A lone tryptophan sits on a helix at this site, with a strand and a phenylalanine-bearing loop nearby. The target is an Asp23/Gls24 family envelope stress response protein from Atribacterota.

Target sequence: MKGCEVLLEEGKVTYSFRVLQKLIECLLQSIPGVESLEKNREESIRLDARGDLLSVNLFLILTLERRVPETAWEIQKRVKEKIEKETALRVDHINIYVQGFATGHLSSFSLQGVLKT

Starting 93-residue minibinder: QNINVYLSSETRKEMKEEMKEYYDSEDEDFDIDAIATLKDDELFIKLIVRFGNNKFVVLLEQDGKDLMKLPEEEIEKEMEDAIFEFFYMGYIQ

Folding the sequences together gives this model.
Amino acid sequence: MKGCEVLLEEGKVTYSFRVLQKLIECLLQSIPGVESLEKNREESIRLDARGDLLSVNLFLILTLERRVPETAWEIQKRVKEKIEKETALRVDHINIYVQGFATGHLSSFSLQGVLKT
Amino acid sequence: QNINVYLSSETRKEMKEEMKEYYDSEDEDFDIDAIATLKDDELFIKLIVRFGNNKFVVLLEQDGKDLMKLPEEEIEKEMEDAIFEFFYMGYIQ
């Protein structure tokens, strides 16, 4: 079982990556602009830890209803806040790899139309 | 045939200014790289934005048939505009 350990005054605390991945997945469901993970929790939420320092790599499908920089900023902010508030870990970085976009709410205004005139 | 367009310094500067709206930092330097490639009637855009220790990466495929009909210098201009507009568009087609 992959995970990380943090030494505190009261003793050692262990955080399994499986638990951290579930925490992150649940949070992502509440963020506007996120459609889904690209594949599944294990493959799309990739964690690495050195001591109490956590690195997060996310492979996501976003929606087209929101600007990408806005969604990415909120993901990075909220994931960092959630992890650091609920664990003794610190977040080193959160990288986002947008693997695609959901097309469920298409409009008559297309990217090709935006490129015209 | 492949047509490749990289960000101009002017477009890069505009994108950095827009990024400050979302990331609460006026003096932080953003590293923004993008390439648009038109091949086989398809437009591909790769965008990488780095800020501090964080980054986001976007890969997009779009239909490029109408672009292929334009004169070459107009094609490259439209491809550069697409990088900027894609960066800020909240929807496509």

All structures and binding outcomes here are computed predictions, not measurements.

At the start, binder strand 4 pairs with the backbone of target Ile96 and Val98. Binder Val58, Leu60 and Phe86 gather around target Phe101, while binder Tyr22 and Tyr23 lie against that tryptophan, Trp73. Each variant is made from, and compared with, the best design so far, called the working design.

## Variant 1

Q: What does V58T/L59I/Q93S do, with two mutations in strand 4 and one at the binder's end?

A: The modelled interaction gets weaker, so the starting design stays. Thr58 still meets target Val98 and Phe101, but its hydroxyl may suit these nonpolar neighbours poorly. The pose shifts and Ile59 gains a backbone hydrogen bond to target Val98. Binder position 93 has no lasting contact either way.

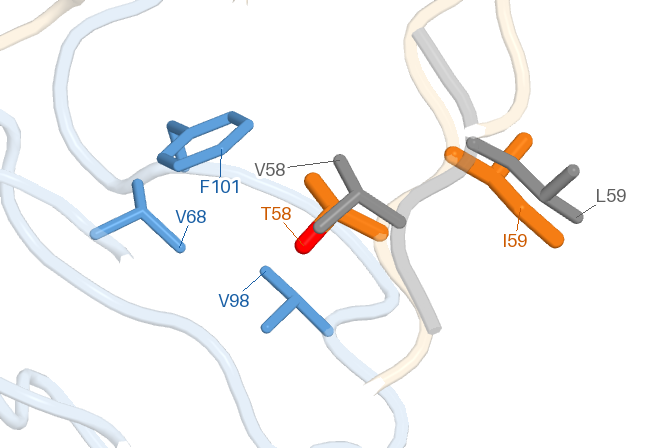
V58T and L59I by target Val68, Val98 and Phe101, with old side chains gray, new ones orange and target residues blue. Dashes in these pictures mark polar contacts in a single prediction; only those that persist from model to model count as bonds in the text.

## Variant 2

Q: How does F86L/Y88F, in binder helix 3, fare?

A: It is a far better predicted binder and becomes the working design. Leu86 keeps the contact with target Phe101, and Phe88 makes a backbone hydrogen bond to target Arg67, which the tyrosine only grazed. Binder Tyr22 loses its bond to that arginine, while binder Leu59 pairs with target Val98. Smaller nonpolar side chains may let the binder settle differently, though neither mutation can be credited alone.

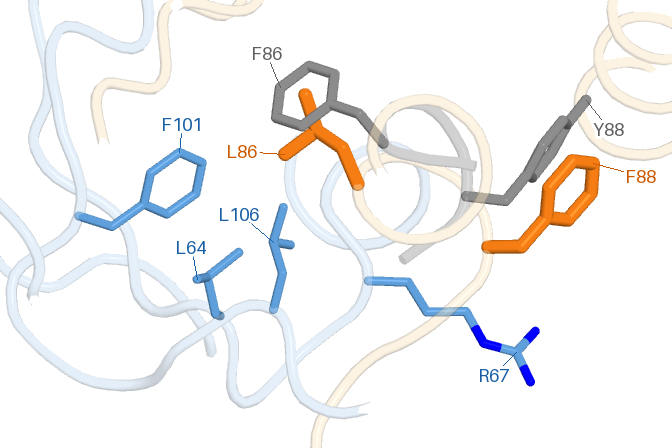
F86L and Y88F with target Leu64, Arg67, Phe101 and Leu106.

## Variant 3

Q: What follows from F56I/D81K/E85F, spanning strand 4 and helix 3?

A: The modelled interface holds about level, and the working design stays. Binder Phe56 touched target Val68, Pro69, Ala72 and Ile96; isoleucine keeps only Ala72. Phe85 gives up glutamate's hydrogen bonds to target Ser107 and Ser108, and Lys81 hardly reaches the target. New backbone pairing between binder Phe87 and target Val68 may offset the losses.

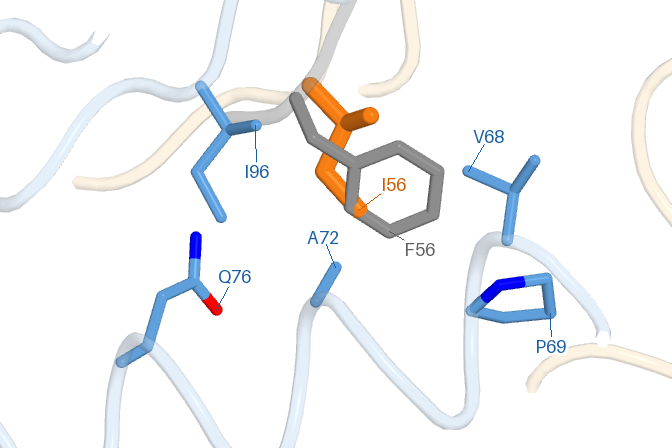
F56I among target Val68, Pro69, Ala72 and Ile96.

## Variant 4

Q: What about F56Y/V58R/F87M, in the same strand and helix?

A: The modelled interface deteriorates sharply, and the variant is dropped. No reliable pose emerges, so its contacts are unknown. The old residues lay against nonpolar target side chains, including Pro69, Val98 and Phe101, where burying a hydroxyl or a charge would plausibly be costly.

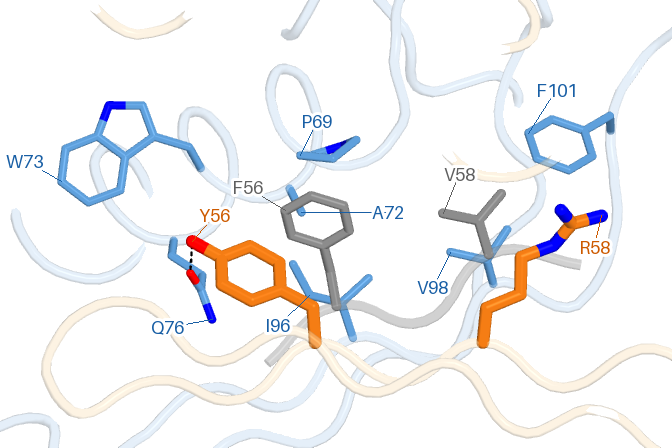
F56Y and V58R with target Pro69, Ala72, Ile96, Val98 and Phe101.

## Variant 5

Q: How does V57S/L59W/G90L, in strand 4 and the binder's tail, compare?

A: It is a much poorer predicted binder and is set aside. Ser57 and Trp59 retain their backbone pairing, but serine loses valine's packing against target Tyr97. Leu90 reaches target Val68, and in the shifted pose binder Tyr22 leaves target Pro69 and Glu70. Serine's lower preference for strands may contribute, though its effect is not isolated.

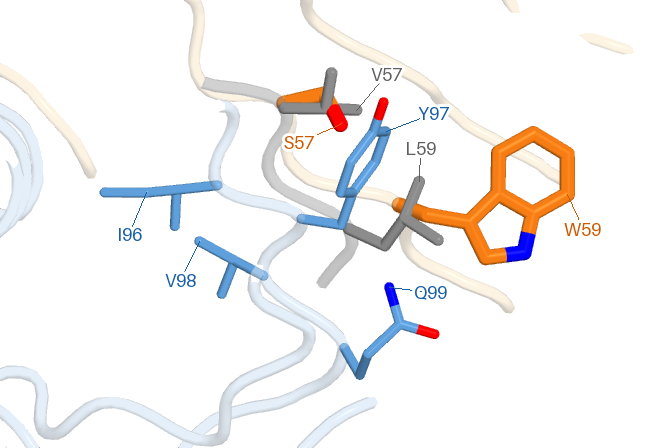
V57S and L59W along target Ile96, Tyr97, Val98 and Gln99.

## Variant 6

Q: What happens with F56I/E73K/M89G, in strand 4, helix 3 and the tail?

A: The modelled interaction gets stronger, and all three mutations are carried forward. Ile56 again keeps only target Ala72, while binder Phe87 pairs with target Val68 and binder Leu70 reaches target Val114. Lys73 and Gly89 make no lasting contact. Since F56I also appeared in level variant 3, the gain seems to depend on the combination.

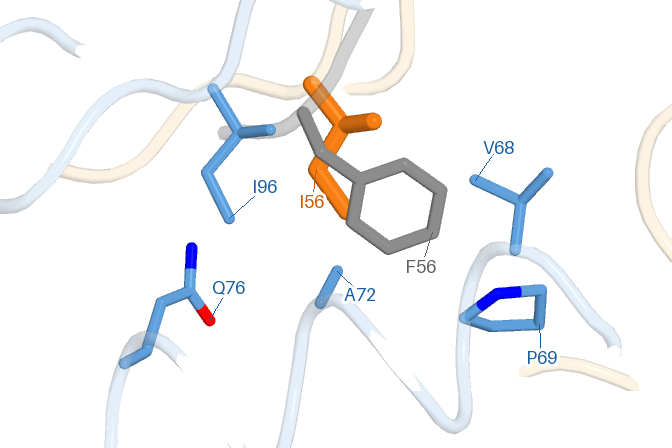
F56I beside target Val68, Pro69, Ala72 and Ile96.

## Variant 7

Q: What is the effect of M15F/A82K/E85Y, in helices 1 and 3?

A: The modelled interface deteriorates, so none is kept. Binder position 15 stays out of contact, Lys82 newly meets target Leu111, and Tyr85 loses glutamate's contact with target Phe109. The pose shifts and binder Gln62 leaves target Leu106, perhaps because lysine needs more room than alanine.

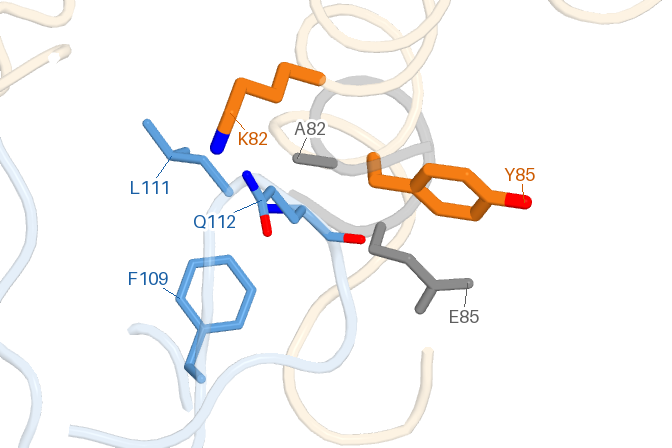
E85Y and A82K near target Phe109, Leu111 and Gln112.

## Variant 8

Q: L59N/E78Q puts amides in strand 4 and helix 3. What results?

A: Predicted binding is about the same, and the working design stands. Asn59 keeps the backbone bond to target Val98 and adds a hydrogen bond to target Gln99. Binder positions 70 and 78 both lose their packing against target Val114, which may cancel any benefit.

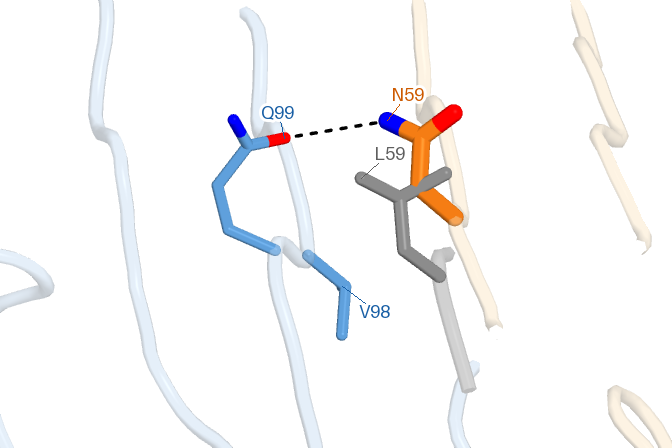
L59N beside target Val98 and Gln99.

## Variant 9

Q: What if that asparagine comes with a helix 1 mutation, as S9K/L59N?

A: The modelled interaction is essentially unchanged, and neither mutation is adopted. Binder position 9 stays off the interface. Asn59 again bonds to target Gln99, a natural pairing of amides that brings no evident gain, while binder Gln62 loses its hydrogen bond to target Leu106.

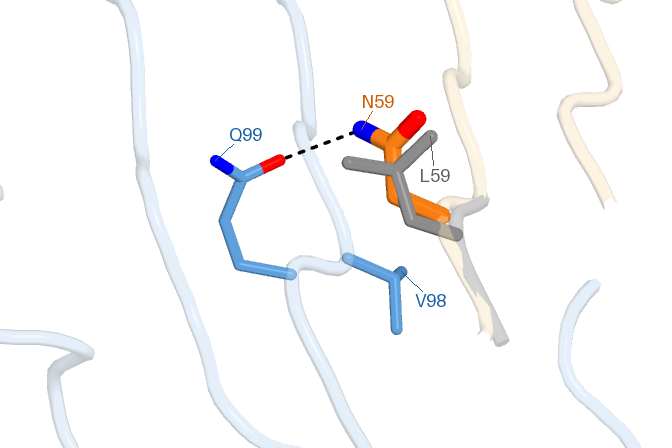
L59N with target Val98 and Gln99.

## Variant 10

Q: How does F51K/E80L, in strand 3 and helix 3, turn out?

A: This is a poorer predicted binder, and it is discarded. Binder Phe51 only brushed target Gln76, whereas Lys51 lies against target Trp73. Binder Tyr23 loses its hydrogen bonds to both, suggesting that the lysine disturbs a useful arrangement. Binder position 80 makes no lasting contact.

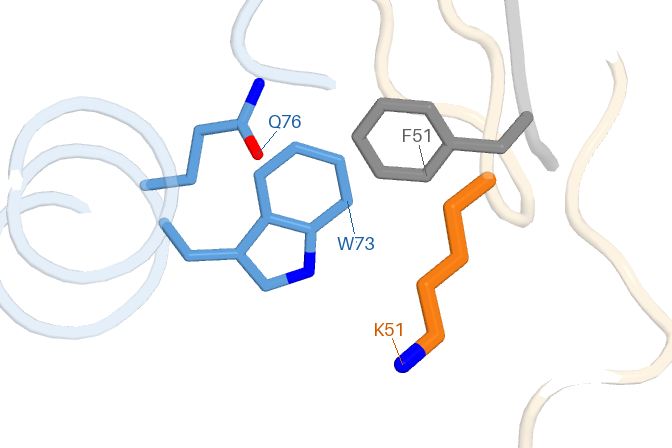
F51K near target Trp73 and Gln76.

## Variant 11

Q: What does Q62F/E78Q do in strand 4 and helix 3?

A: The modelled interaction gets weaker, leaving the working design in place. Binder Gln62 lay against target Leu106 and bonded to its backbone; phenylalanine has no amide to offer and meets target Leu115 instead. Gln78 only skims target Val114, and the shifted pose separates binder Val58 from target Phe101. E78Q was tolerated in variant 8, so Q62F is the likelier cause.

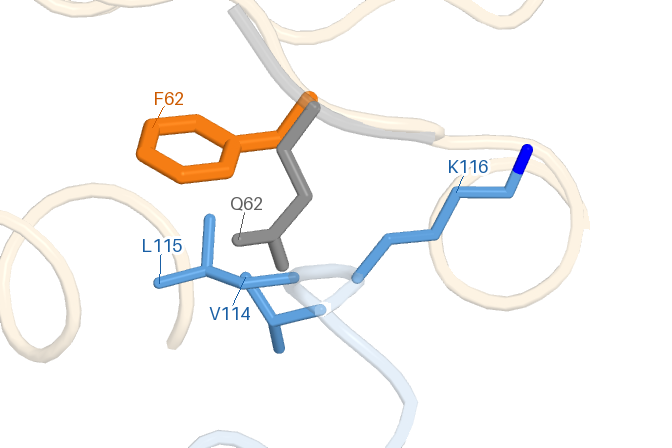
Q62F near target Val114, Leu115 and Lys116, with the old binder laid onto the new pose.

## Variant 12

Q: And E78Q/G90Y, which adds a ring to the tail?

A: The modelled interface is about as good as before, and the variant is not adopted. Gln78 keeps target Val114 this time. Where glycine made only glancing contact, Tyr90 rests against target Arg66 and Arg67 and makes a backbone hydrogen bond to target Ser107. These extra contacts apparently add little.

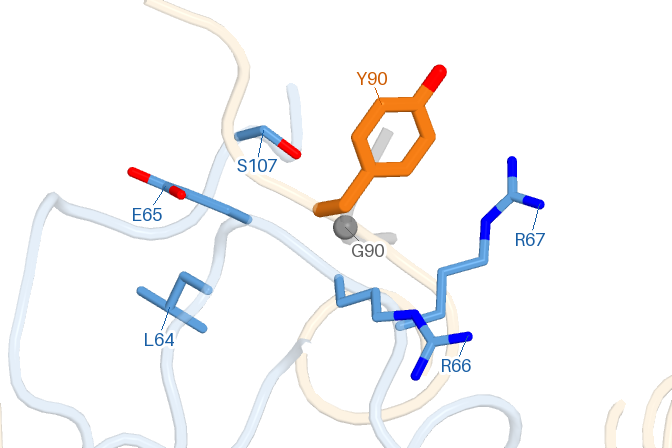
G90Y with target Leu64, Arg66, Arg67 and Ser107.

## Variant 13

Q: What comes of L67I/L86N, in helices 2 and 3?

A: The modelled interface deteriorates, so both leucines stay. Binder position 67 is off the interface, but binder Leu86 packed against target Phe101, which asparagine scarcely reaches. Binder Val58 also loses that ring as the pose shifts. A polar amide is probably a poor partner for this hydrophobic cluster.

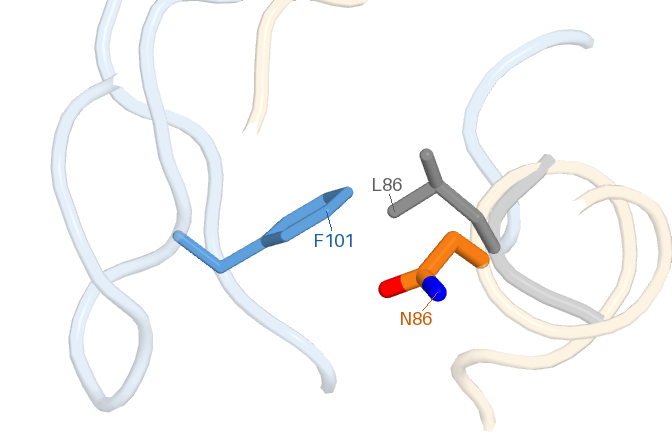
L86N beside target Phe101, with the old binder overlaid on the new pose.

## Variant 14

Q: How does F51M/Q62M, with methionines in strands 3 and 4, perform?

A: It makes a poorer predicted binder and is dropped. Met51 grazes target Gln76 much as phenylalanine did. Met62 loses glutamine's hydrogen bond and packing with target Leu106, only brushing target Leu111 and Val114. Together with variant 11, this suggests that the position prefers an amide to a nonpolar group.

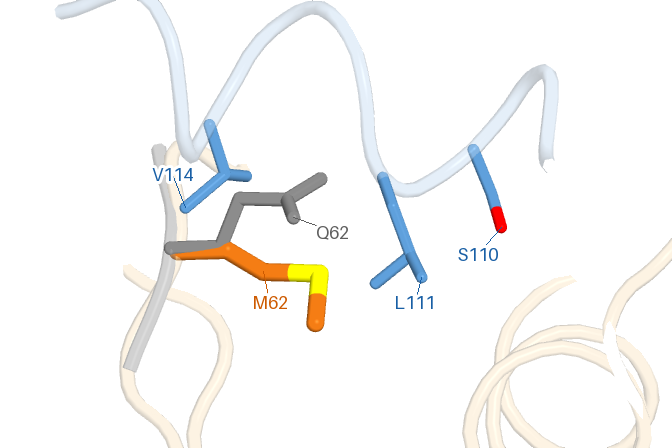
Q62M near target Ser110, Leu111 and Val114, with the old binder placed on the new pose.

## Variant 15

Q: What does N53K/L59W do in strand 4 and the loop before it?

A: Predicted binding hardly moves, and the working design remains. Lys53 keeps target His93 and adds a salt bridge to target Asp92, perhaps too exposed to help. Trp59 keeps its backbone pairing and leans on target Gln99. Its tolerance here points toward V57S or G90L as the trouble in variant 5, although the working design has since changed.

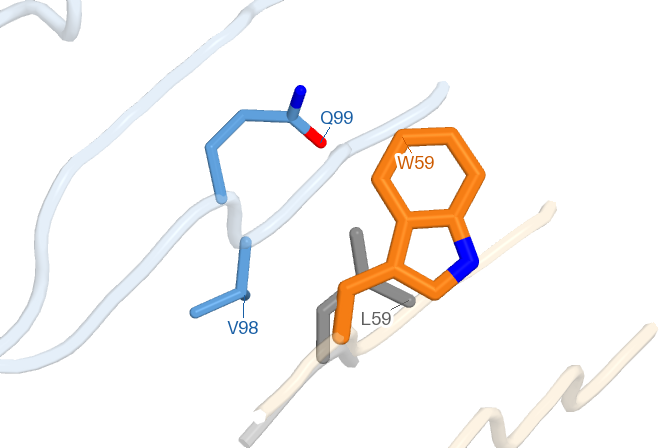
L59W beside target Val98 and Gln99.

## Variant 16

Q: How does F30Y/A82K/E85Y, in a loop and helix 3, compare?

A: The modelled interaction gets weaker, and nothing is carried forward. Binder position 30 stays out of contact, Lys82 grazes target Leu115, and Tyr85 trades target Phe109 for Val114. The pose shifts, parting binder Leu60 from target Phe101. The resemblance to variant 7 implicates the shared helix 3 pair.

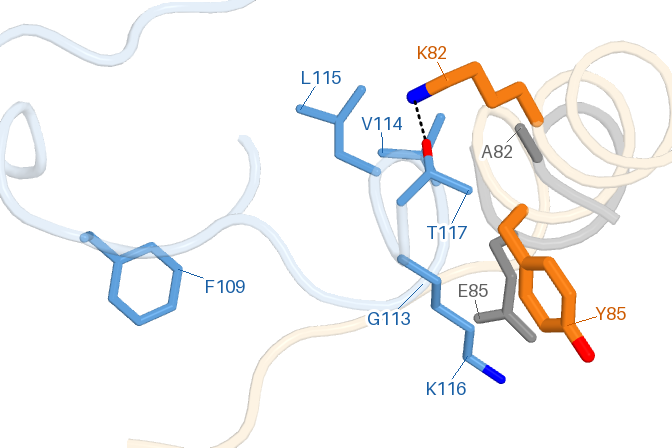
E85Y and A82K near target Phe109, Val114 and Leu115.

## Variant 17

Q: What happens with L59N/D81K/E85Y, in strand 4 and helix 3?

A: The modelled interface stays about level, so the working design is retained. Asn59 again bonds to target Gln99, binder position 81 remains out of contact, and Tyr85 loses target Phe109. Because E85Y is tolerated here, A82K becomes the main suspect in variants 7 and 16.

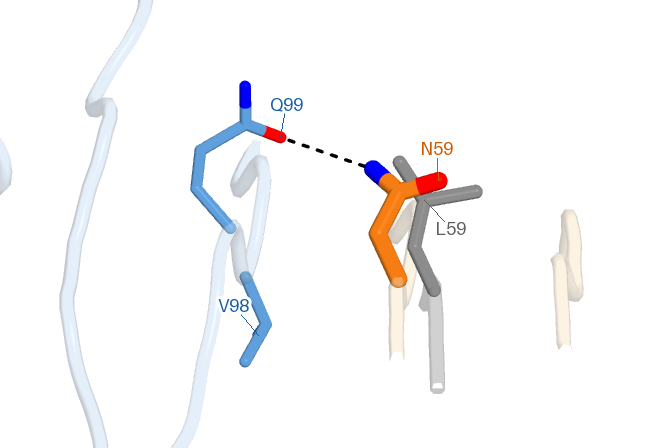
L59N next to target Val98 and Gln99.

## What the target wants

The best design is variant 6, a far better predicted binder than the start, with a confidently modelled interface. It carries F56I/E73K/F86L/Y88F/M89G.

Final sequence: QNINVYLSSETRKEMKEEMKEYYDSEDEDFDIDAIATLKDDELFIKLIVRFGNNKIVVLLEQDGKDLMKLPEKEIEKEMEDAIFELFFGGYIQ

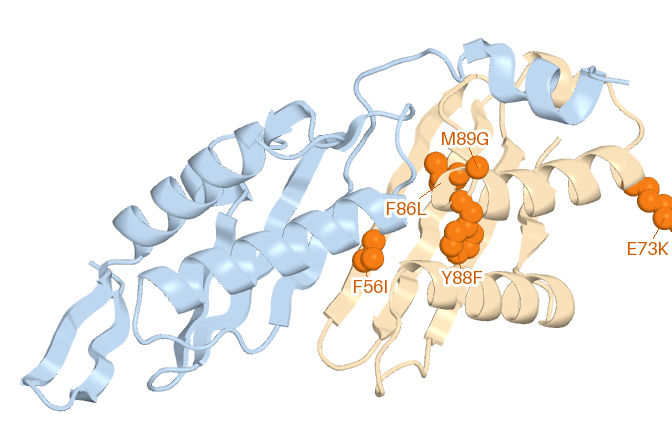
The whole final complex, with the target pale blue, the binder pale orange and side chains that differ from the start as orange spheres.

The predictions favor a binder strand whose positions 55, 57 and 59 pair with the backbone of target Ile96 and Val98. Nonpolar side chains accompany it: binder Ile56 against target Ala72, binder Val57 against target Tyr97, and binder Val58, Leu60 and Leu86 around target Phe101. On the flanks, they favor binder Tyr22 and Tyr23 along the helix bearing target Trp73, binder Phe87 and Phe88 at target Pro69, and binder Gln62 bonding to target Leu106.

Binder positions 53, 59 and 85 appear more forgiving, and added contacts at 53, 59 or 90 bring no clear predicted gain. Because the mutations came in groups, the cautions are inferences: the predictions favor avoiding polar or charged side chains at binder positions 56 to 58 and 86, nonpolar replacements at 62, and lysine at 51 or 82.